# Shaping a nanobody against a bacterial DUF7124 protein

An arginine projects from a helix of the target, a bacterial DUF7124 domain-containing protein, offering both a positive charge and a long stem to lean on. The starting nanobody's CDR3 loop gathers around it and pairs, backbone to backbone, with a nearby strand.

Target sequence: MANDDEEERLLAHLISFDIDGTMEFGDPPGGVTVEMVKRAQELGFLIGSCSDRFPSAQRTMWEAHGVRYDFVAAKHMLPDIRSRFEADRYVHIGDRDIDQQLAEQAGFEFFWDHEGVSEPWLAWLEAHADQ

Starting nanobody: EVQLVESGGGVVQPGGSLRLSCAASGFTISDFFLYWYRQAAGIERELIARIVPSGGIRYVDSVKGRFTISRDNSENTMYLQMNSLRAEDTGLYYCAAKQNIIIDGETYDYWGQGTLVTVSS

Co-folded model of the target and the binder:
């Protein structure tokens, strides 16, 4: 019987958050809170944002809330996040049809901001060995 | 002006140890995703270890427990400590750095030249 536990690449899951309409500090504000994001990061997820805001604004917003983000990018750059960062799963959370379209075209799983408030990524924790 | 320079490769016996260095100039390593790759003859280059800007570290299973990636921000240098080396670890080892900010499709991947590690009895 083959042992299927070993992988030559052990990668974290990656979550990209839209800002406006998704994060509580966005304009318009969304339902995903900073506490939810920090929980994901504490559990070993790579986190960052892909947004229509300039990357410098994205950095400033994360820093103002004490989050050590791993990436920021323009929303249309989701394919570059996919190719640049190796992860087991790639997820984008957003509030508009364009978020879903861009995520799916880039090979990301997509969740609506109203789904994000249930922290669907917690179901992924049971597969996460670092607990 | 950006440069990554690997050093520390050499010939060792199975079970031996080597420490690879990757010295960076022209940028601050703490703001980058940092990677070690290796490439054996006739095989695709494989990622073996990485550090993300937030500090998270990952290894492929084949090196976990034997290799340790680290960085020293004051020396602007990344390291790979390789213990319990095996013949299958033979290859050319590269360091790479990728920015955590992506603008307008431009991706800035910086690569070192590689340092050769040979594990033979």
């Amino acid at each position: 019987m083959a042992n299927d536990d070993e992988e030559e690449r052990l990668l974290a899951h990656l979550i990209s958050f839209d800002i406006d309409g998704t994060m509580e500090f966005g304009d318009p504000p969304g339902g995903v809170t900073v506490e939810m994001v920090k929980r994901a990061q504490e559990l070993g997820f790579l986190i960052g944002s892909c947004s229509d805001r300039f990357p410098s604004a994205q950095r400033t917003m994360w820093e103002a809330h004490g989050v050590r983000y791993d990436f920021v990018a323009a929303k249309h750059m989701l394919p570059d996040i996919r190719s640049r960062f190796e992860a087991d799963r790639y997820v984008h959370i957003g509030d508009r049809d364009i978020d879903q379209q861009l995520a799916e075209q880039a090979g990301f799983e997509f969740f609506w901001d109203h789904e994000g408030v249930s922290e669907p990524w917690l179901a992924w924790l049971e597969a996460h060995a670092d607990q | 002006e950006v440069q990554l320079v690997e050093s520390g490769g050499g010939v060792v016996q199975p079970g031996g140890s080597l420490r690879l260095s990757c010295a960076a100039s022209g940028f601050t390593i703490s703001d980058f995703f940092l990677y070690w790759y290796r490439q054996a003859a006739g095989i695709e280059r494989e990622l073996i270890a990485r550090i993300v800007p937030s500090g998270g570290i990952r290894y492929v299973d084949s090196v976990k427990g034997r290799f340790t990636i680290s960085r020293d921000n004051s020396e602007n240098t990344m390291y790979l400590q390789m213990n319990s080396l095996r013949a299958e670890d033979t290859g050319l080892y590269y360091c790479a750095a990728k920015q955590n900010i992506i603008i307008d499709g431009e991706t800035y991947d910086y690569w070192g030249q590689g340092t050769l590690v040979t594990v033979s009895s």

All structures and binding changes here are computed predictions, not laboratory measurements. Residues are numbered sequentially along each chain, not by an antibody scheme. Each round mutates the best nanobody so far, called the working design.

## Round 1: Asn100 to Ile

What happens when CDR3 trades a polar amide for a branched hydrocarbon? The mutation is predicted to weaken binding and is dropped. Asn100 pairs its backbone with target Val72, which isoleucine could also do in principle. The variant cannot be placed reliably, so the contacts offer no explanation.

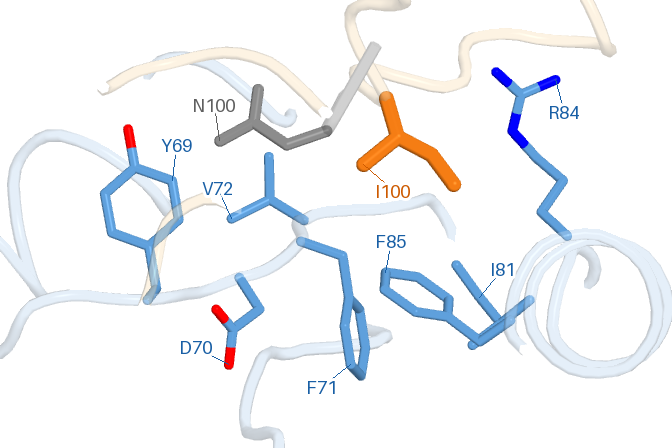
Asn100 to Ile near target Tyr69, Asp70 and Val72, with the old side chain gray, the new one orange and target residues blue. Dashes in these pictures mark polar contacts in a single prediction; a bond that most other predictions lack is treated as absent in the text.

## Round 2: Asp104 to Phe, Tyr108 to Trp

How does CDR3 fare with more aromatic bulk? Predicted affinity decreases, and the starting design stays. Asp104 only grazes target Met77, as Tyr108 does target Arg84. The larger rings yield no dependable pose, and their separate effects are unknown.

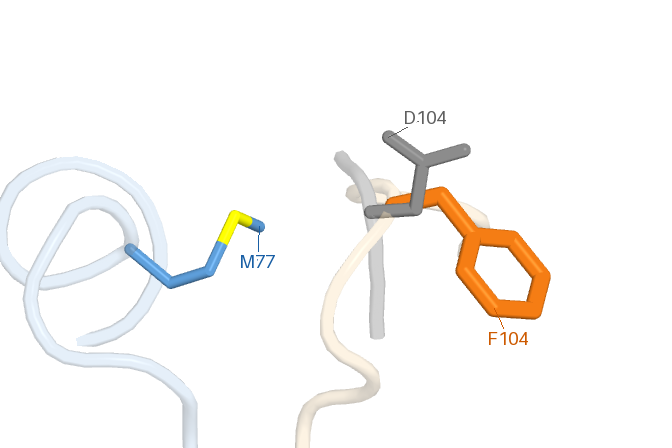
Asp104 to Phe beside target Met77.

## Round 3: Asp104 to Ile

What about an aliphatic side chain at 104 alone? This variant is less likely to bind, by the model, and is set aside. Target Met77 looks like a natural partner for isoleucine, yet no clear binding mode emerges. This peripheral position may prefer a polar group that water can solvate.

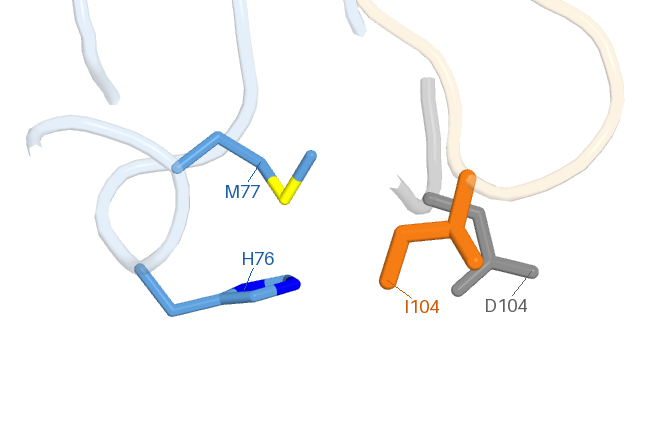
Asp104 to Ile beside target His76 and Met77.

## Round 4: Val52 to Ala, Arg58 to Thr

What follows from shrinking two CDR2 side chains? The pair is predicted to stabilize the complex and enters the working design.

Val52 rests against target Leu46 and Asp70, which alanine only brushes, while Thr58 keeps arginine's contact with target Leu10. Binder Arg50 and Asn100 gain hydrogen bonds to the backbones of target Glu86 and Asp70, respectively, and binder Tyr108 gains a backbone hydrogen bond to target Arg84. Less bulk may let neighbouring residues settle in, though neither mutation can be credited alone.

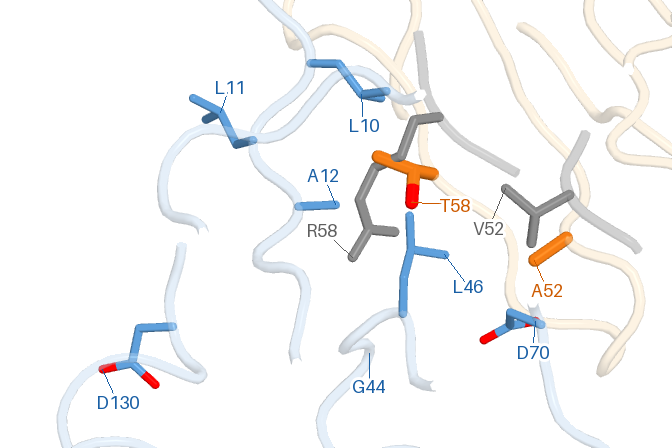
Val52 to Ala and Arg58 to Thr among target Leu10, Ala12, Leu46 and Asp70.

## Round 5: Phe33 to Asn

How does a small polar residue do in CDR1? Predicted affinity decreases sharply, so Phe33 stays. Its ring lies against target Leu46, Asp70 and Phe85, whereas the variant has no trustworthy placement. Asparagine is probably too short and polar to cover this largely hydrophobic patch.

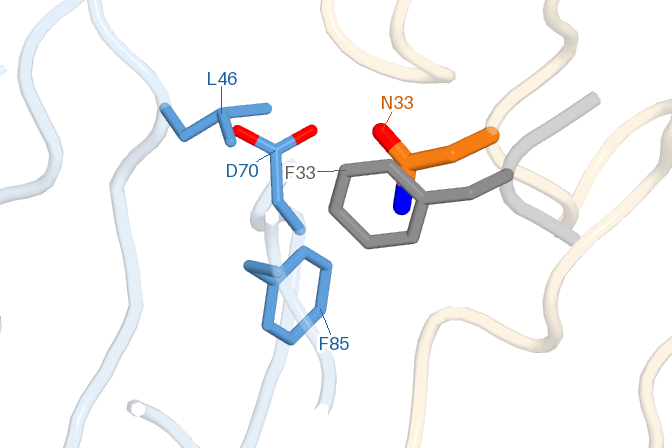
Phe33 to Asn facing target Leu46, Asp70 and Phe85.

## Round 6: Phe33 to Met, Asn100 to Ile, Asp104 to Glu

What do these three mutations do together? They are predicted to strengthen binding greatly, and all are carried forward.

Met33 keeps the hydrophobic contacts with target Leu46 and Phe85 but leaves Asp70. Ile100 gives up asparagine's hydrogen bond to the backbone of target Asp70, still touches that residue, adds target Tyr69 and preserves the pairing with Val72. Where Asp104 has no steady partner, the longer Glu104 hydrogen bonds to target His76 and leans on Met77.

Asn100 to Ile is unfavorable alone in round 1, so either its effect depends on its surroundings or the other mutations outweigh it.

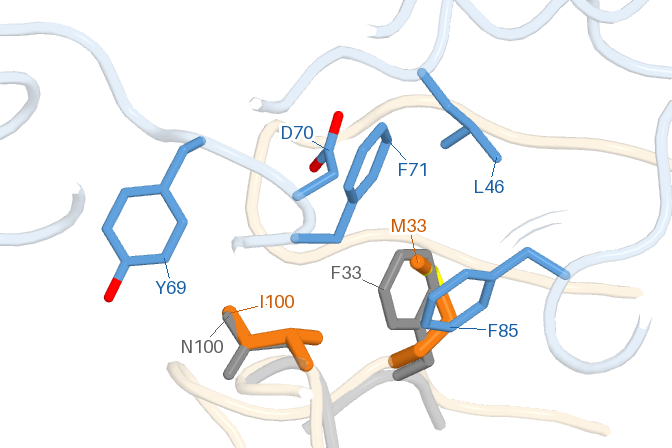
Phe33 to Met and Asn100 to Ile near target Leu46, Tyr69, Asp70 and Phe85.

## Round 7: Ile103 to Val

What does trimming one carbon here do? Predicted affinity is essentially unchanged, and the working design keeps Ile103. Either side chain merely skims target Pro55, which may be why the difference matters little, even though binder Thr58 loses touch with target Ala12.

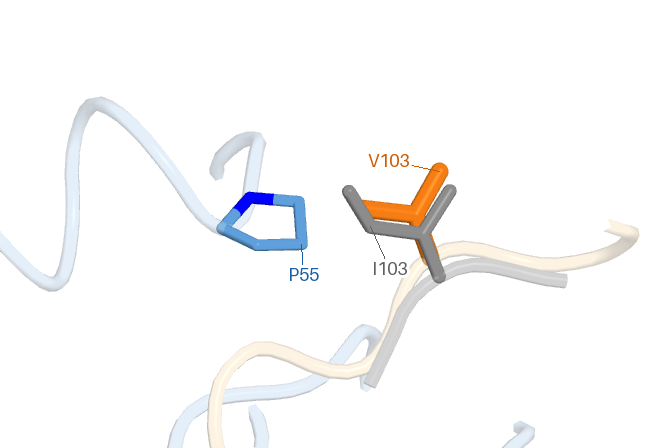
Ile103 to Val beside target Pro55.

## Round 8: Lys98 to Leu, Ile102 to Leu

How do two leucines fare in CDR3? They are predicted to destabilize the complex severely and are discarded.

Locally, little looks amiss. Leu98 lies against target Arg84, which lysine only grazes. Leu102 keeps the pairing with target Val72 and contact with Ala73 and Arg84, exchanging Phe85 for Met77 and Ile81. Farther away, however, target Glu86 loses its salt bridge with binder Arg50 and its contact with binder Leu47. Those losses may outweigh the new packing.

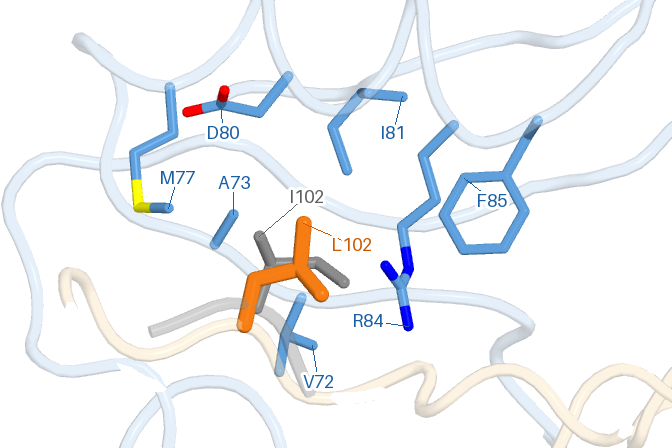
Ile102 to Leu among target Val72, Ala73, Met77, Ile81, Arg84 and Phe85.

## Round 9: Gln99 to Phe, Ile101 to Asp, Glu104 to Asn

What if charge and bulk are redistributed along CDR3? The variant is far less likely to bind, by the model, and is not kept.

The pose shifts, and none of the new residues holds a steady contact. Gone are Gln99's backbone hydrogen bond to target Arg84, Ile101's packing against target Arg59 and Val72, and Glu104's hold on target His76 and Met77. Despite their opposite charges, Asp101 forms no salt bridge with target Arg59.

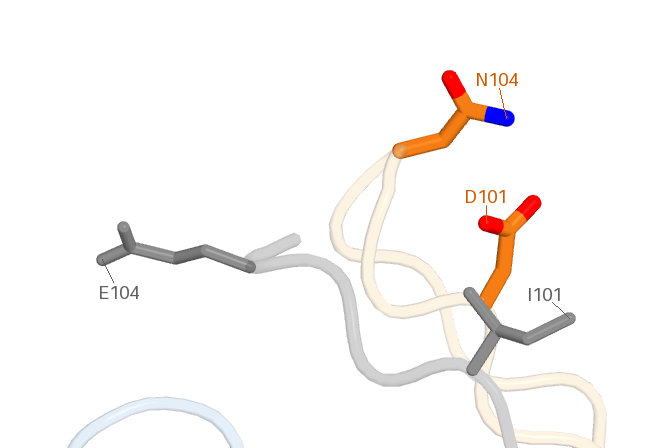
Ile101 to Asp and Glu104 to Asn, with the old binder laid onto the new pose and no target residue close enough to draw.

## Round 10: Arg50 to Val, Ile101 to Met

What comes of removing a CDR2 charge while lengthening a CDR3 side chain? Predicted affinity decreases steeply, and neither mutation is retained. Arg50 forms a salt bridge with target Glu86 and hydrogen bonds to its backbone, while Ile101 touches target Arg59 and Val72. The variant has no reliable pose. Valine cannot supply arginine's bonds, a plausible cause that this round does not isolate.

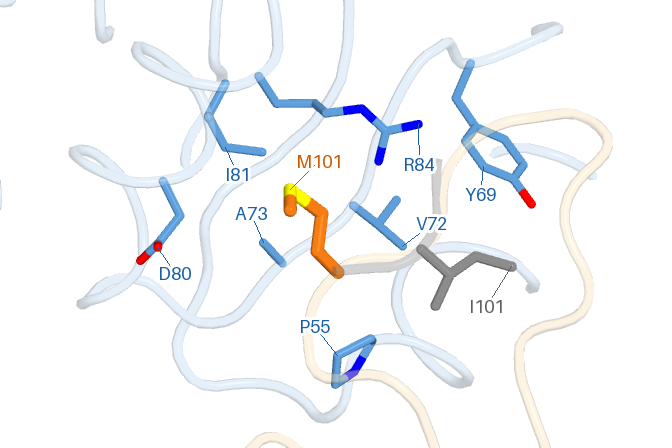
Ile101 to Met near target Pro55, Tyr69 and Val72.

## Round 11: Asp109 to Met

How does a neutral, flexible chain compare with this CDR3 acid? It is predicted to weaken binding greatly, so Asp109 remains. The salt bridge with target Arg84 disappears, and methionine finds no lasting partner. Binder Glu104 also loses its hydrogen bond to target His76, suggesting that the charge pair helps position the whole loop.

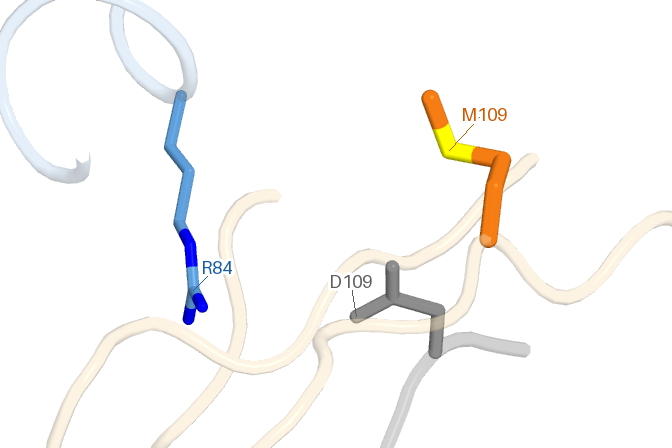
Asp109 to Met beside target Arg84.

## Round 12: Ser54 to Asp, Ile100 to Val, Glu104 to Asp

What results from adding an acid and shortening two side chains? The combination is predicted to destabilize the complex greatly and is dropped.

With no credible pose, the reasons are tentative. Ser54 hydrogen bonds to target Asp70, which would tend to repel an aspartate. Val100 may fall short of target Tyr69, and Asp104 of target His76. Any of these could contribute.

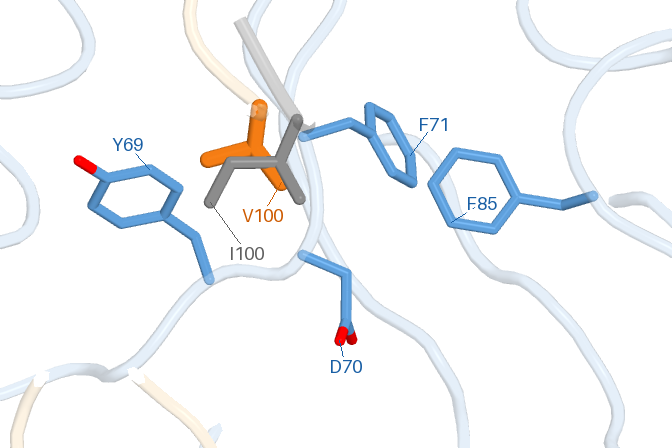
Ile100 to Val near target Tyr69, Asp70, Phe71 and Phe85.

## Round 13: Met33 to Phe, Ala52 to Gly, Ile100 to Phe

How does the interface respond to two rings and a glycine? By the model, binding becomes much less likely, and the working design stands. Met33 covers target Leu46 and Phe85, Ile100 meets target Tyr69 and Asp70, and Ala52 makes only glancing contact. The variant's placement is uncertain. Since earlier designs accommodate Phe33, crowding from the second ring or extra flexibility from glycine may be responsible.

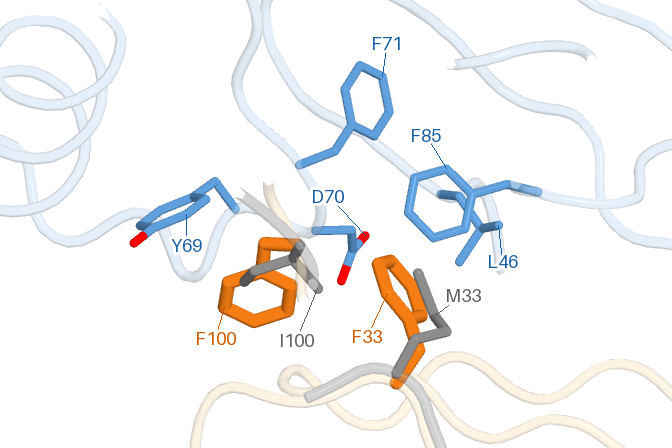
Met33 to Phe and Ile100 to Phe, laid onto the earlier design's pose near target Leu46, Tyr69, Asp70 and Phe85.

## Round 14: Tyr35 to Pro

What does proline do at the end of CDR1? Predicted affinity increases, and Pro35 joins the working design.

Tyr35 only brushes target Arg84, Phe85 and Glu86, and proline has no steady contact at all. The gains appear in the binder's framework: Tyr37 meets target Glu86, Val60 meets target Leu10, and Asp61 makes a backbone hydrogen bond to target Glu8. Binder Ile102 loses contact with target Phe85. Removing the bulky ring may let the framework approach more closely.

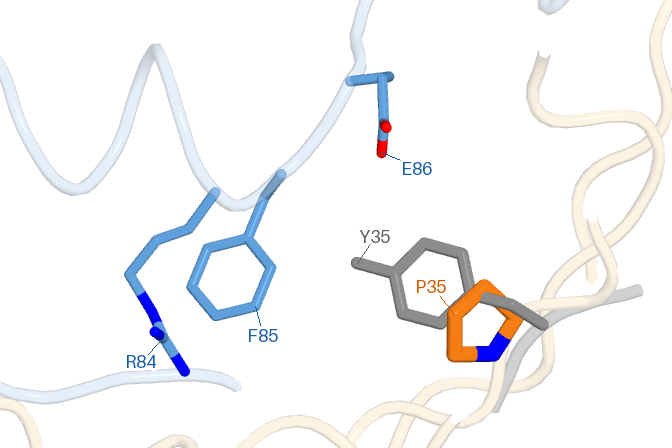
Tyr35 to Pro near target Arg84, Phe85 and Glu86.

## Round 15: Ile101 to Met

How does this mutation behave on its own? Predicted affinity holds about level, and Ile101 stays. Methionine keeps the contacts with target Arg59 and Val72 and adds Pro55 and Ser56, to no evident benefit. This points toward Arg50 to Val as the trouble in round 10, although the working design has since acquired Pro35.

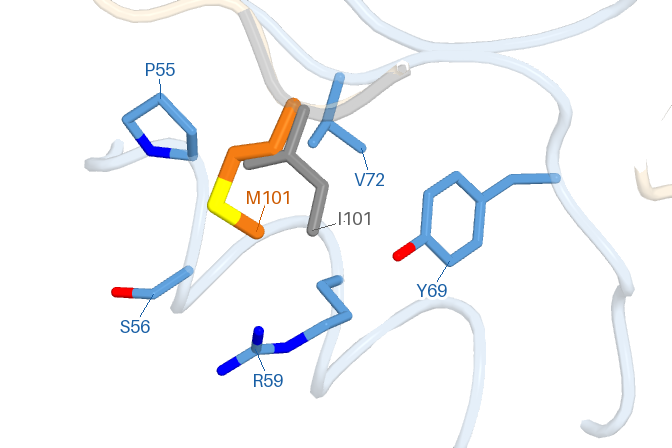
Ile101 to Met among target Pro55, Ser56, Arg59 and Val72.

## Round 16: Arg50 to His

What happens when histidine replaces this arginine? The mutation is predicted to weaken binding severely and is rejected. Shorter and mostly uncharged, histidine only skims target Leu46 and Glu86, without arginine's salt bridge or hydrogen bond. Binder Tyr37 also loses its hold on Glu86, and binder Leu47 leaves target Leu10. Position 50 appears to need reach and positive charge.

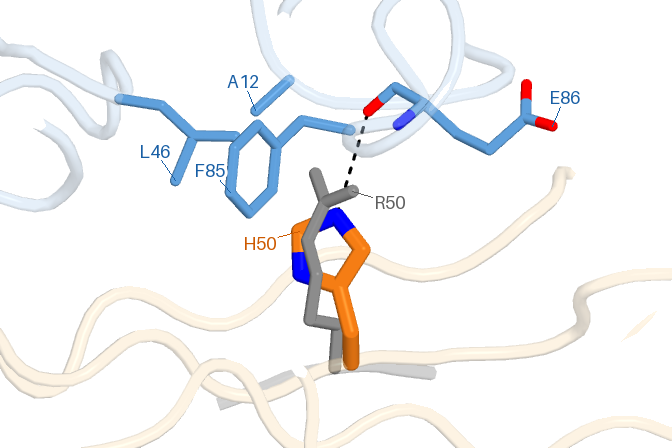
Arg50 to His near target Ala12, Leu46, Phe85 and Glu86.

## Round 17: Asp109 to Trp

How does an aromatic ring fare opposite the target's arginine? Predicted affinity decreases greatly, so Asp109 is kept. Tryptophan can stack against arginine, but here the salt bridge with target Arg84 is given up and no convincing pose results. Together with round 11, this suggests that nonpolar bulk cannot replace the negative charge.

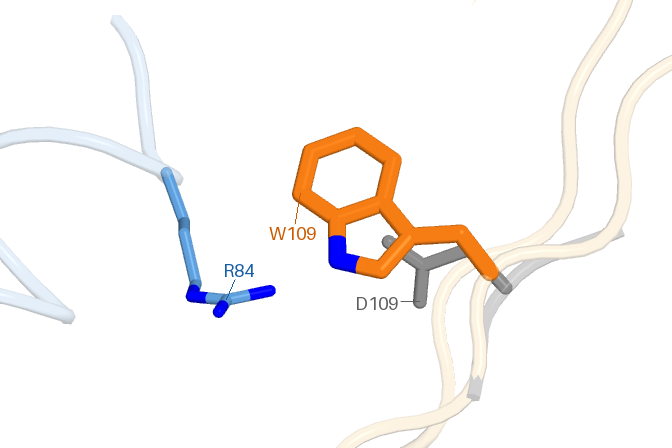
Asp109 to Trp beside target Arg84.

## Round 18: Ser54 to Arg, Ile101 to Pro, Thr107 to Gln

What do these mutations across CDR2 and CDR3 bring? The variant is much less likely to bind, by the model, and is set aside.

It has no dependable placement, so the causes are inferred. Arg54 removes the hydroxyl that bonds to target Asp70 and puts positive charge near target Arg68. Pro101 replaces a residue resting on target Arg59 and Val72 and could distort the backbone pairing on either side. Thr107 only grazes target Arg84, making its replacement a less obvious cause.

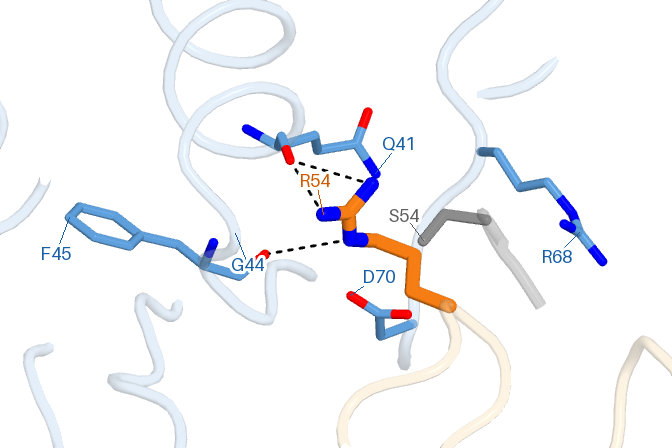
Ser54 to Arg near target Gln41, Phe45, Arg68 and Asp70.

## The final design

The best design overall comes from round 14 and is predicted to bind far more strongly than the start. It carries Phe33 to Met, Tyr35 to Pro, Val52 to Ala, Arg58 to Thr, Asn100 to Ile and Asp104 to Glu, and its interface is modelled with confidence.

Final sequence: EVQLVESGGGVVQPGGSLRLSCAASGFTISDFMLPWYRQAAGIERELIARIAPSGGITYVDSVKGRFTISRDNSENTMYLQMNSLRAEDTGLYYCAAKQIIIIEGETYDYWGQGTLVTVSS

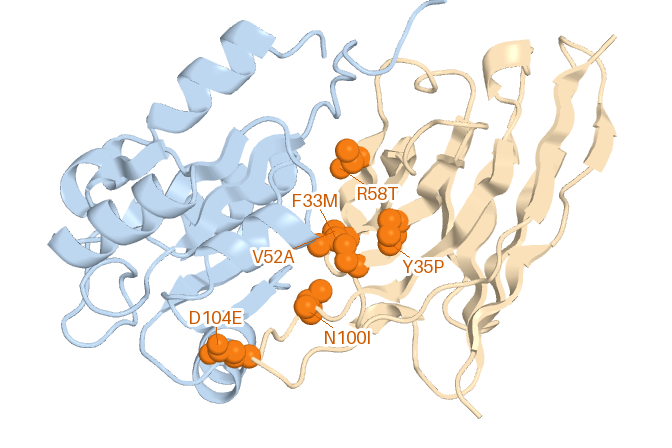
The whole final complex, with the target pale blue, the binder pale orange and side chains that differ from the start as orange spheres.

## What this target wants from a binder

The predictions favor complementary charges: an acid at binder position 109 for target Arg84, and a long, positive side chain at 50 for target Glu86. They also favor a hydrophobic residue at 33, such as methionine, over target Leu46 and Phe85.

In the favored CDR3, Ile100 and Ile102 pair their backbones with target Val72, position 101 takes isoleucine or methionine, and Glu104 reaches target His76. In CDR2, Ser54 bonds to target Asp70, with smaller residues at 52 and 58. Most of these preferences rest on combined mutations and are less certain. Proline is favored over tyrosine at 35, apparently helping the framework engage the target.

The predictions argue against breaking either salt bridge, placing a small polar residue at 33 or making 104 hydrophobic. Every variant that adds aromatic bulk to CDR3 is also predicted to bind more weakly.